The surface this nanobody covers is a largely helical patch on 3-dehydroquinate dehydratase from Notoacmeibacter, where hydrophobic side chains lie beside charged ones. Every structure and change in binding described here comes from computation, and none has been measured.

The target sequence is: MKLAVVSSPVPGQVNAVLSNVALYLEQRSWRLAGLVQSDVDRPDRRHADMHVRVLPNGETFRISQDLGSNSRGCRLDTASLEAAVGIVTEAMSGDIDLLIVNKFGKQEAQGGGFHALIGEAVLRGIPVLTAVNNLNRAAFDDFSGGLAHELPAVEEDILGWLSKSRVGRAA

The starting nanobody is: EVQLVESGGGLVQAGGSLRLFCAASGFMSLAPVDAWLRQAPGKRREWVALIKEDGGTDYADSVKDRFTISRDNAKNTVSLQMNSLKPEDTAIYFCARLSTFSGLLWGQGTQVTVSS

The two are predicted to dock like this:
Amino acid sequence: MKLAVVSSPVPGQVNAVLSNVALYLEQRSWRLAGLVQSDVDRPDRRHADMHVRVLPNGETFRISQDLGSNSRGCRLDTASLEAAVGIVTEAMSGDIDLLIVNKFGKQEAQGGGFHALIGEAVLRGIPVLTAVNNLNRAAFDDFSGGLAHELPAVEEDILGWLSKSRVGRAA
Amino acid sequence: EVQLVESGGGLVQAGGSLRLFCAASGFMSLAPVDAWLRQAPGKRREWVALIKEDGGTDYADSVKDRFTISRDNAKNTVSLQMNSLKPEDTAIYFCARLSTFSGLLWGQGTQVTVSS
Repeated sequence: MKLAVVSSPVPGQVNAVLSNVALYLEQRSWRLAGLVQSDVDRPDRRHADMHVRVLPNGETFRISQDLGSNSRGCRLDTASLEAAVGIVTEAMSGDIDLLIVNKFGKQEAQGGGFHALIGEAVLRGIPVLTAVNNLNRAAFDDFSGGLAHELPAVEEDILGWLSKSRVGRAA
Repeated sequence: EVQLVESGGGLVQAGGSLRLFCAASGFMSLAPVDAWLRQAPGKRREWVALIKEDGGTDYADSVKDRFTISRDNAKNTVSLQMNSLKPEDTAIYFCARLSTFSGLLWGQGTQVTVSS
């Protein structure tokens, strides 16, 4: 199964690594679909001005933070998530080398958001790279049947896996 | 808990036909994608065919025009009609389903052996 999941205990590390991997692959003419985190920071702000970039068209959406009692991190609002899913769904009708989804989050755990696109890509043998936090780990393990490839938040390891997955797909 | 169970595998001569069935236990009203995959000895699992909720189908190049996926919503089954079978089609065949709440579900597999 050509599905990999990246995790790290260090906040923000996974988003930065996935964004860097996407930029590296785009420079090498890989046809990417999905979304990655874009602008990480302003000099005087931490997480309030974070965005995601939708691939391949480059449209950006602001990430909403859950600032409730538990502070669960950054998340697209529902309308922005649905818009991103629509854009990526259309892109998946073309030739795509990698579906990259920066987060298997609460919506995906409930069967919404990118859940269907990730599943369809896996079933078609299109490589999928995603990430999960501890809150959604059980749902992700159920989704993948425990068959996802575990990767550290390390660019070299991720790129190594992608190289093997792309060659295997071609054979 | 939902389970997928394949049937219809067996031994068949090259050029022959075989029909596989996938039955799901439990309720299946929210199944956006059903698929067949296969795994030959010593090889990676590869997708064979899929059918979407709207009835749209797609096939791997190696089986296109020989295999047909179909779904019977009344019987809660998915089938794979395999015609013009070749020795290269010898594999364990798995059905799979993407379910809204259960994610990717896999069957146990059924053996198909095509003799030359």

Numbering runs sequentially along each chain and follows no antibody scheme. Each mutant is compared with the parent sequence, meaning the best design so far.

What happens if we change leucine 98 to tyrosine and glycine 103 to asparagine, both in CDR3? Leu98 rests against the target's His115, Ala116, Gly119 and Phe143, while Gly103 just grazes Phe143. The mutant is predicted to bind more weakly. It cannot be placed reliably on the target, so crowding by the larger side chains is only a guess.

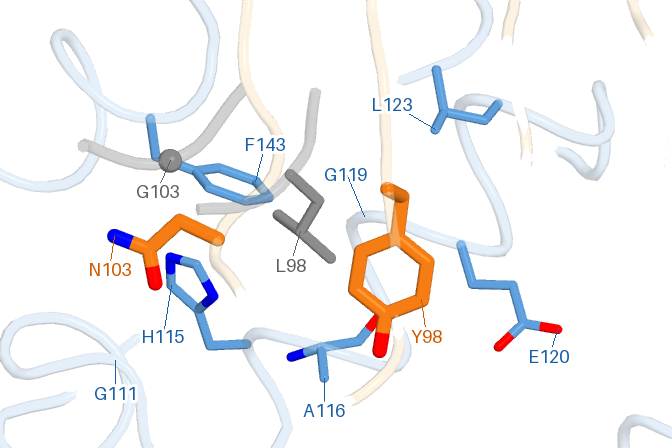
Leucine 98 to tyrosine and glycine 103 to asparagine near the target's His115 and Phe143, with old side chains gray, new ones orange and target residues blue. Dashes in these pictures mark polar contacts in a single prediction; the discussion ignores those that don't recur across predictions.

How about phenylalanine 101 to tryptophan with glycine 103 to aspartate? Phe101, also in CDR3, has no lasting contact, and Gly103 has only its light touch on the target's Phe143. This pair is expected to reduce affinity sharply. No dependable binding mode emerges; a charge beside an aromatic ring may be costly, or the loop may need glycine's flexibility.

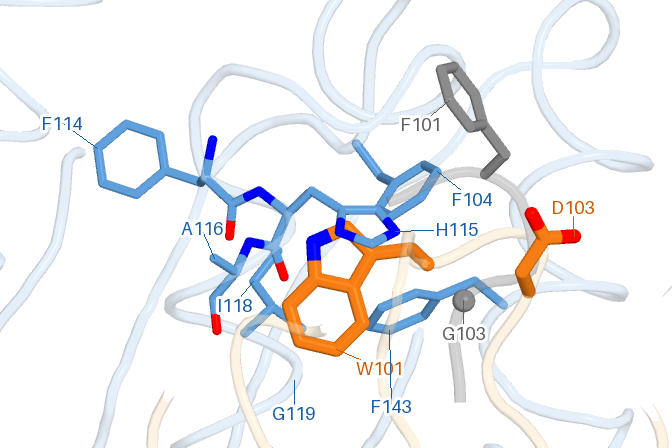
Phenylalanine 101 to tryptophan and glycine 103 to aspartate, with the target's His115, Ala116 and Phe143.

What does aspartate 58 to isoleucine do? In CDR2, Asp58 lies against the target's Arg124 and forms a salt bridge with it. The mutation is expected to enhance affinity, and it enters the parent sequence. Ile58 only brushes the target's Met92, Ser93, Glu120 and Arg124, which hardly explains the gain. Perhaps the salt bridge never repaid the cost of stripping water from a carboxylate near the acidic Glu120.

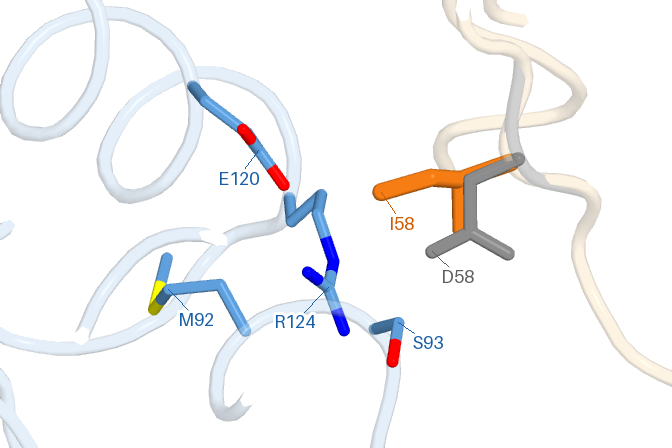
Aspartate 58 to isoleucine, with the target's Met92, Ser93, Glu120 and Arg124.

Suppose we change leucine 98 to glutamine and serine 99 to valine? Leu98 covers the target's His115, Ala116, Gly119 and Phe143, and its CDR3 neighbor Ser99 skims His115. Much weaker binding is predicted, with no trustworthy placement. Glutamine's amide may suit this mostly nonpolar spot poorly, though the branched valine could equally disturb the loop.

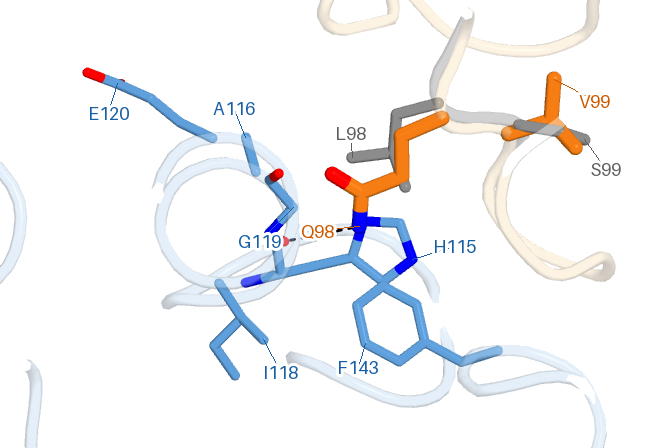
Leucine 98 to glutamine and serine 99 to valine, near the target's His115, Gly119 and Phe143.

Where does leucine 50 to valine, paired with glycine 103 to serine, take us? Leu50 in CDR2 leans on the target's Glu120 and Arg124, and Gly103 lightly meets Asp142 and Phe143. The mutant is predicted to bind far more weakly, and its position is uncertain. Valine may be too short to reach those long side chains, but Gly103 has now been replaced in three weakened mutants and is also a suspect.

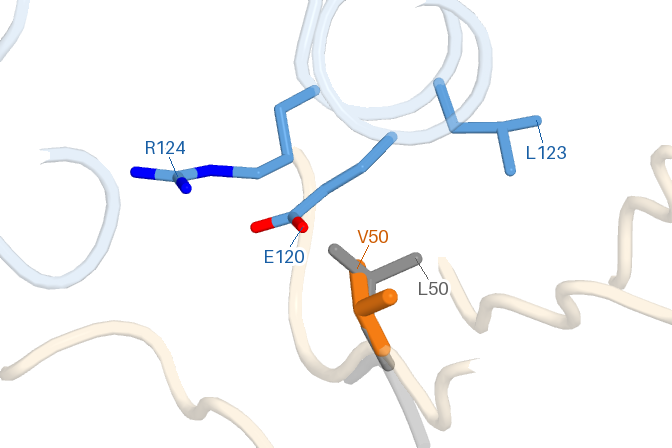
Leucine 50 to valine, with the target's Glu120, Leu123 and Arg124.

What follows from valine 33 to tryptophan and serine 99 to tyrosine? Val33 in CDR1 contacts the target's Leu123, while Ser99 scarcely reaches His115. Together they are expected to reduce affinity greatly. The model offers no credible complex to inspect, but two large rings may simply not fit where small residues sat.

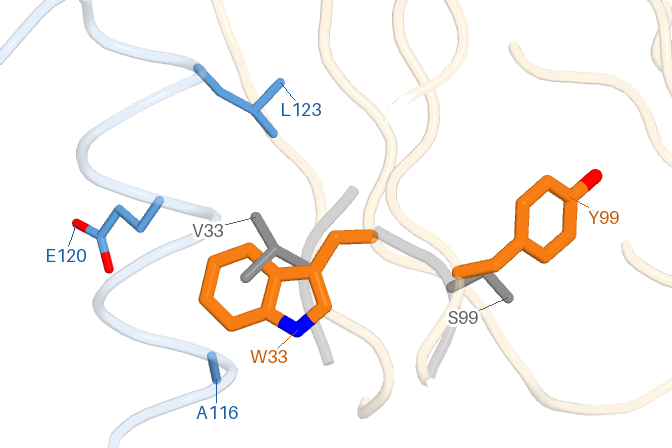
Valine 33 to tryptophan and serine 99 to tyrosine, with the target's Ala116, Glu120 and Leu123.

What should we make of valine 33 to asparagine, lysine 52 to arginine and threonine 100 to lysine? Val33 touches the target's Leu123, and Lys52 in CDR2 forms a salt bridge with Glu120, close to the like charge of Arg124. Thr100 in CDR3 grazes the target's Gln110, Gly111 and His115. This mutant is predicted to bind more tightly, and all three mutations are carried forward.

Arg52 keeps both charge relationships, lies against the target's Thr89, and hydrogen bonds to that residue's backbone and to Ser93. Lys100 settles on the target's Gly111 and uses its own backbone to hydrogen bond with His115, while Asn33 just reaches Ala116. Arginine's ability to serve several partners at once is a plausible reason, although no mutation here is tested alone.

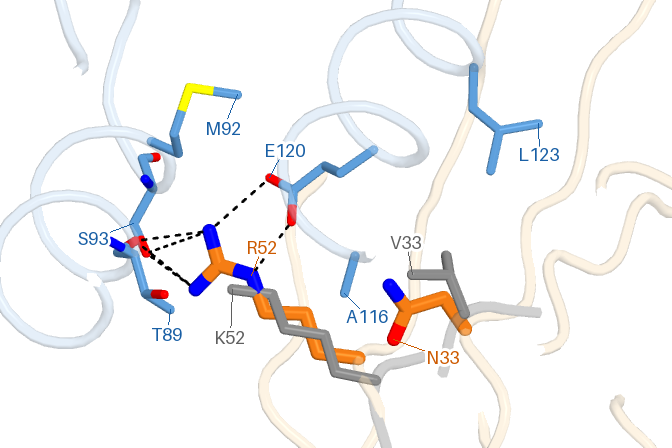
Lysine 52 to arginine and valine 33 to asparagine, with the target's Thr89, Ser93, Ala116 and Glu120.

And asparagine 33 to lysine by itself? Asn33 makes only faint contact with the target's Ala116. The mutation is expected to reduce affinity severely. Yet Lys33 presses against the target's Ala116 and Glu120 and forms a salt bridge with the latter, so the contacts do not account for the loss. Possibly a second long, positive side chain competes with the binder's Arg52, which already pairs with Glu120.

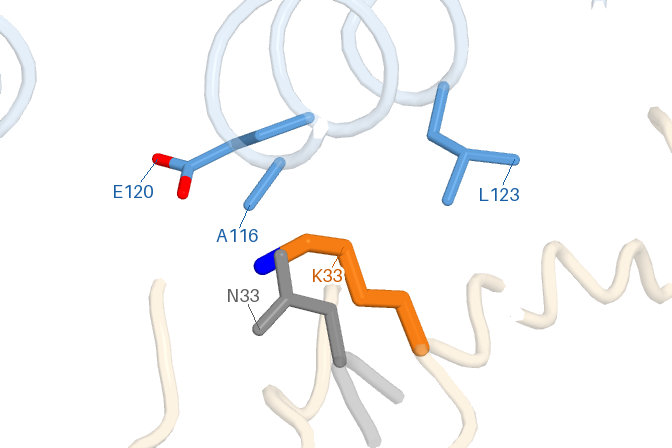
Asparagine 33 to lysine, with the target's Ala116, Glu120 and Leu123.

What comes of arginine 52 to tyrosine with leucine 104 to tyrosine? Arg52 engages the target's Thr89, Ser93 and Glu120, and Leu104 in CDR3 sits against Leu123. The prediction is much weaker binding, without a settled orientation. Tyrosine cannot supply the salt bridge at 52, and its hydroxyl may be unwelcome in the nonpolar surroundings of 104.

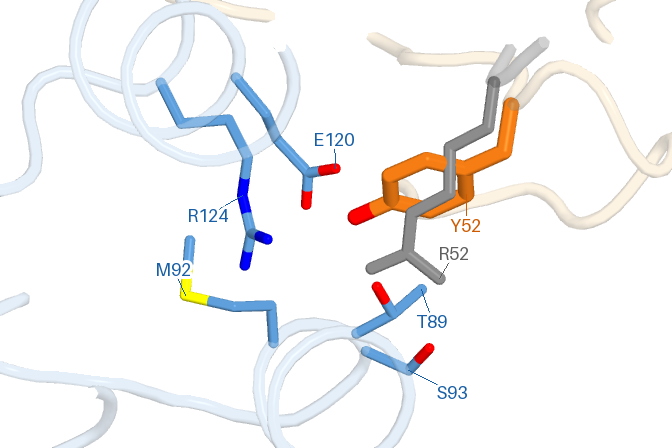
Arginine 52 to tyrosine, with the target's Thr89, Ser93 and Glu120.

Now take arginine 52 to glutamate, leucine 98 to glutamine and lysine 100 to alanine: what would you expect? Arg52 holds its polar network, Leu98 meets the target's His115, Ala116 and Gly119, and Lys100 contacts Gly111 and His115. The mutant is predicted to bind far more weakly, and no reliable complex is found. Repulsion between Glu52 and the target's Glu120 is a likely contributor, though the CDR3 mutations may share the blame.

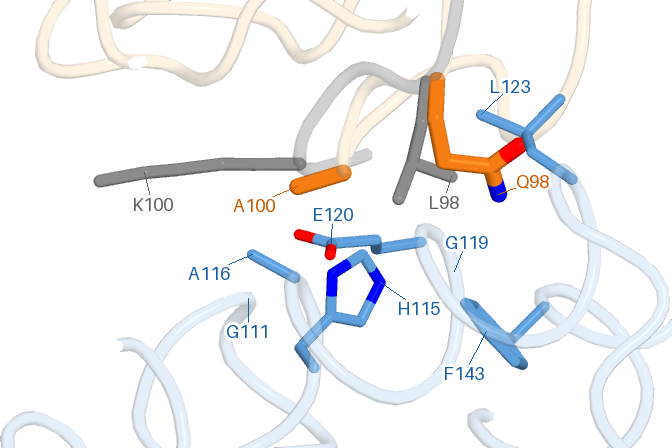
Leucine 98 to glutamine and lysine 100 to alanine, with the target's Gly111, His115 and Ala116.

How does the binder respond to leucine 98 to phenylalanine and leucine 104 to glutamate? Leu98 lies over the target's His115, Ala116 and Gly119, and Leu104 over Leu123. These mutations are expected to reduce affinity steeply, leaving the binding geometry unresolved. Burying a carboxylate against leucine is probably expensive, and a ring at 98 may be too bulky.

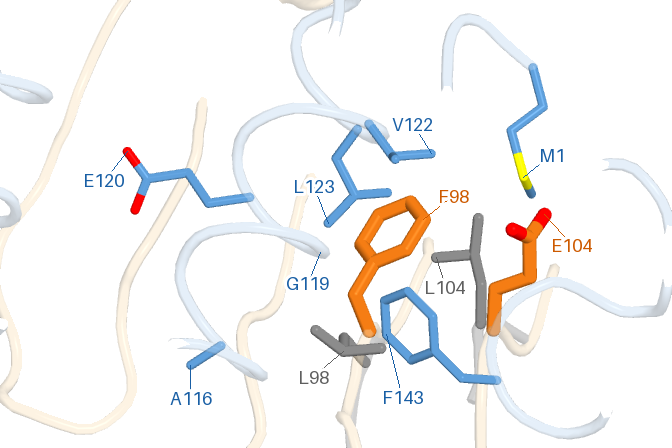
Leucine 98 to phenylalanine and leucine 104 to glutamate, with the target's Gly119, Leu123 and Phe143.

What about leucine 98 to proline alone? Again the side chain being replaced contacts the target's His115, Ala116 and Gly119. Predicted affinity is about the same, and the parent sequence stays. Pro98 sits on the target's Gly119 and Leu123, while the binder's Pro32 gains contact with Ala116. A compact residue apparently lets the loops make up for the contacts given away.

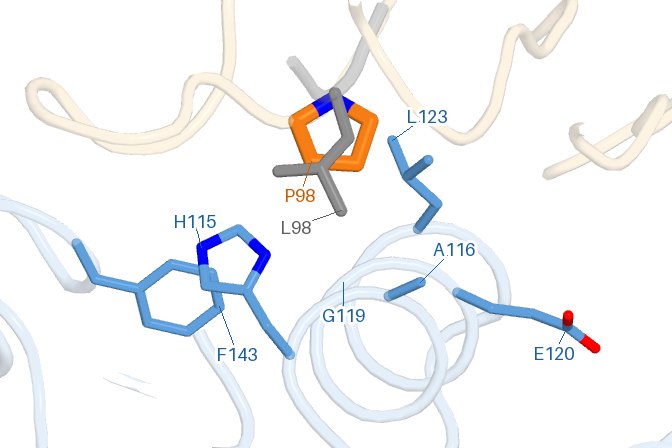
Leucine 98 to proline, with the target's His115, Ala116, Gly119 and Leu123.

What is the effect of serine 29 to phenylalanine and leucine 104 to phenylalanine? Ser29 in CDR1 has no stable contact, and Leu104 rests only on the target's Leu123. This mutant is predicted to bind much more tightly and becomes the parent sequence.

Phe104 spans the target's Met1, Gly119, Val122, Leu123 and Phe143. The binder's Pro32 and Asn33 gain contact with the target's Ala116 and Glu120, respectively, while Leu98 lets go of Gly119. A flat, nonpolar ring seems to fill this hydrophobic patch better than leucine. Phe29 still holds no contact, though an indirect contribution cannot be excluded.

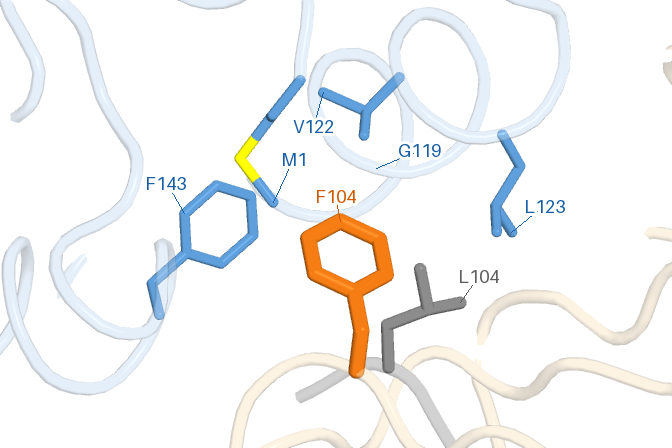
Leucine 104 to phenylalanine, with the target's Met1, Gly119, Val122, Leu123 and Phe143.

What if we change methionine 28 to threonine and leucine 98 to serine? Met28 in CDR1 makes no steady contact, while Leu98 now touches the target's His115 and Phe143. Affinity is expected to be essentially unchanged, and neither mutation is kept. Thr28 also stays clear, Ser98 skims the target's Gly119 and Leu123, and the binder's Ile58 picks up the target's Ser93. Since proline and serine are tolerated, size may matter more than hydrophobicity at 98.

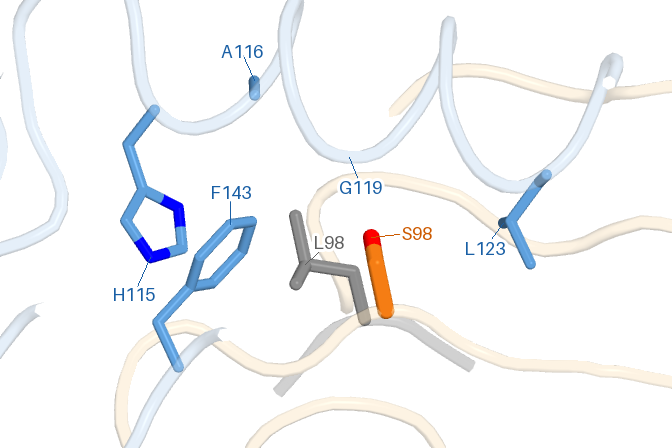
Leucine 98 to serine, with the target's His115, Gly119, Leu123 and Phe143.

How do leucine 50 to isoleucine, glycine 103 to tyrosine and phenylalanine 104 to tryptophan fare together? Leu50 contacts the target's Glu120, Leu123 and Arg124, Gly103 brushes Asp142 and Phe143, and Phe104 fills its hydrophobic patch. The mutant is predicted to bind much more weakly.

Ile50 keeps the same partners, and Tyr103 reaches the target's Met1. Trp104 retains the target's Gly119 and Leu123 and hydrogen bonds to the Gly119 backbone, but loses Met1, Val122 and Phe143. The binder's Asn33 and Ile58 also slip off the target's Glu120 and Arg124. The added bulk in CDR3 probably spoils the fit, though the mutations cannot be judged separately.

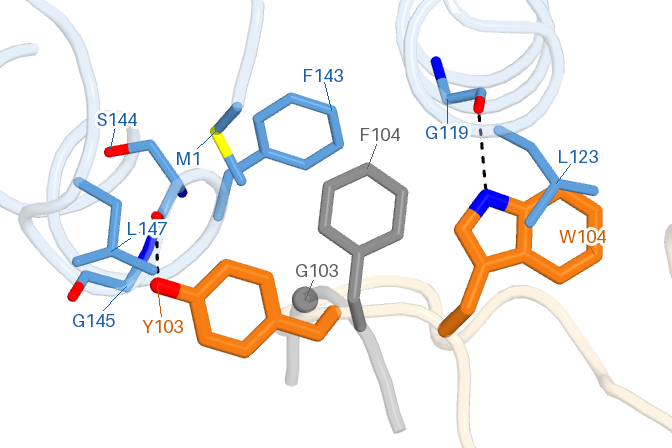
Phenylalanine 104 to tryptophan and glycine 103 to tyrosine, with the target's Met1, Gly119, Leu123 and Phe143.

The best design overall carries Phe29, Asn33, Arg52, Ile58, Lys100 and Phe104. It is predicted to bind far more tightly than the starting nanobody, with a confidently modelled interface.

Its sequence is: EVQLVESGGGLVQAGGSLRLFCAASGFMFLAPNDAWLRQAPGKRREWVALIREDGGTIYADSVKDRFTISRDNAKNTVSLQMNSLKPEDTAIYFCARLSKFSGFLWGQGTQVTVSS

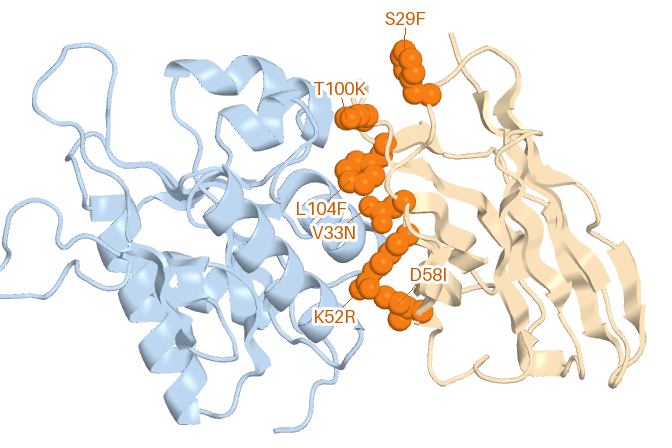
The final complex, with the target pale blue, the binder pale orange and side chains that differ from the start as orange spheres.

So what does this target want? The predictions favor nonpolar cover for its Leu123 and neighbors: phenylalanine at binder position 104, supported by Ala35, Leu50 and the framework's Trp106. Against the target's Arg124 they favor hydrophobic side chains, namely Trp47, Leu50 and Ile58. For the target's Glu120, Thr89 and Ser93 they favor arginine at 52, with a modest, neutral residue such as Asn33 nearby, hydrogen bonding to the Ala116 backbone. At the edge, the binder's Lys100 and Phe101 meet the target's Gly111, His115 and Gln110, and position 98 accepts leucine or something smaller.

The clearest thing to avoid is lysine at 33. With less certainty, because the mutations come in groups, the predictions disfavor losing the positive charge at 52, rings at 33 or 99, aromatics or glutamine at 98, replacing Gly103, and charged, polar or oversized side chains at 104.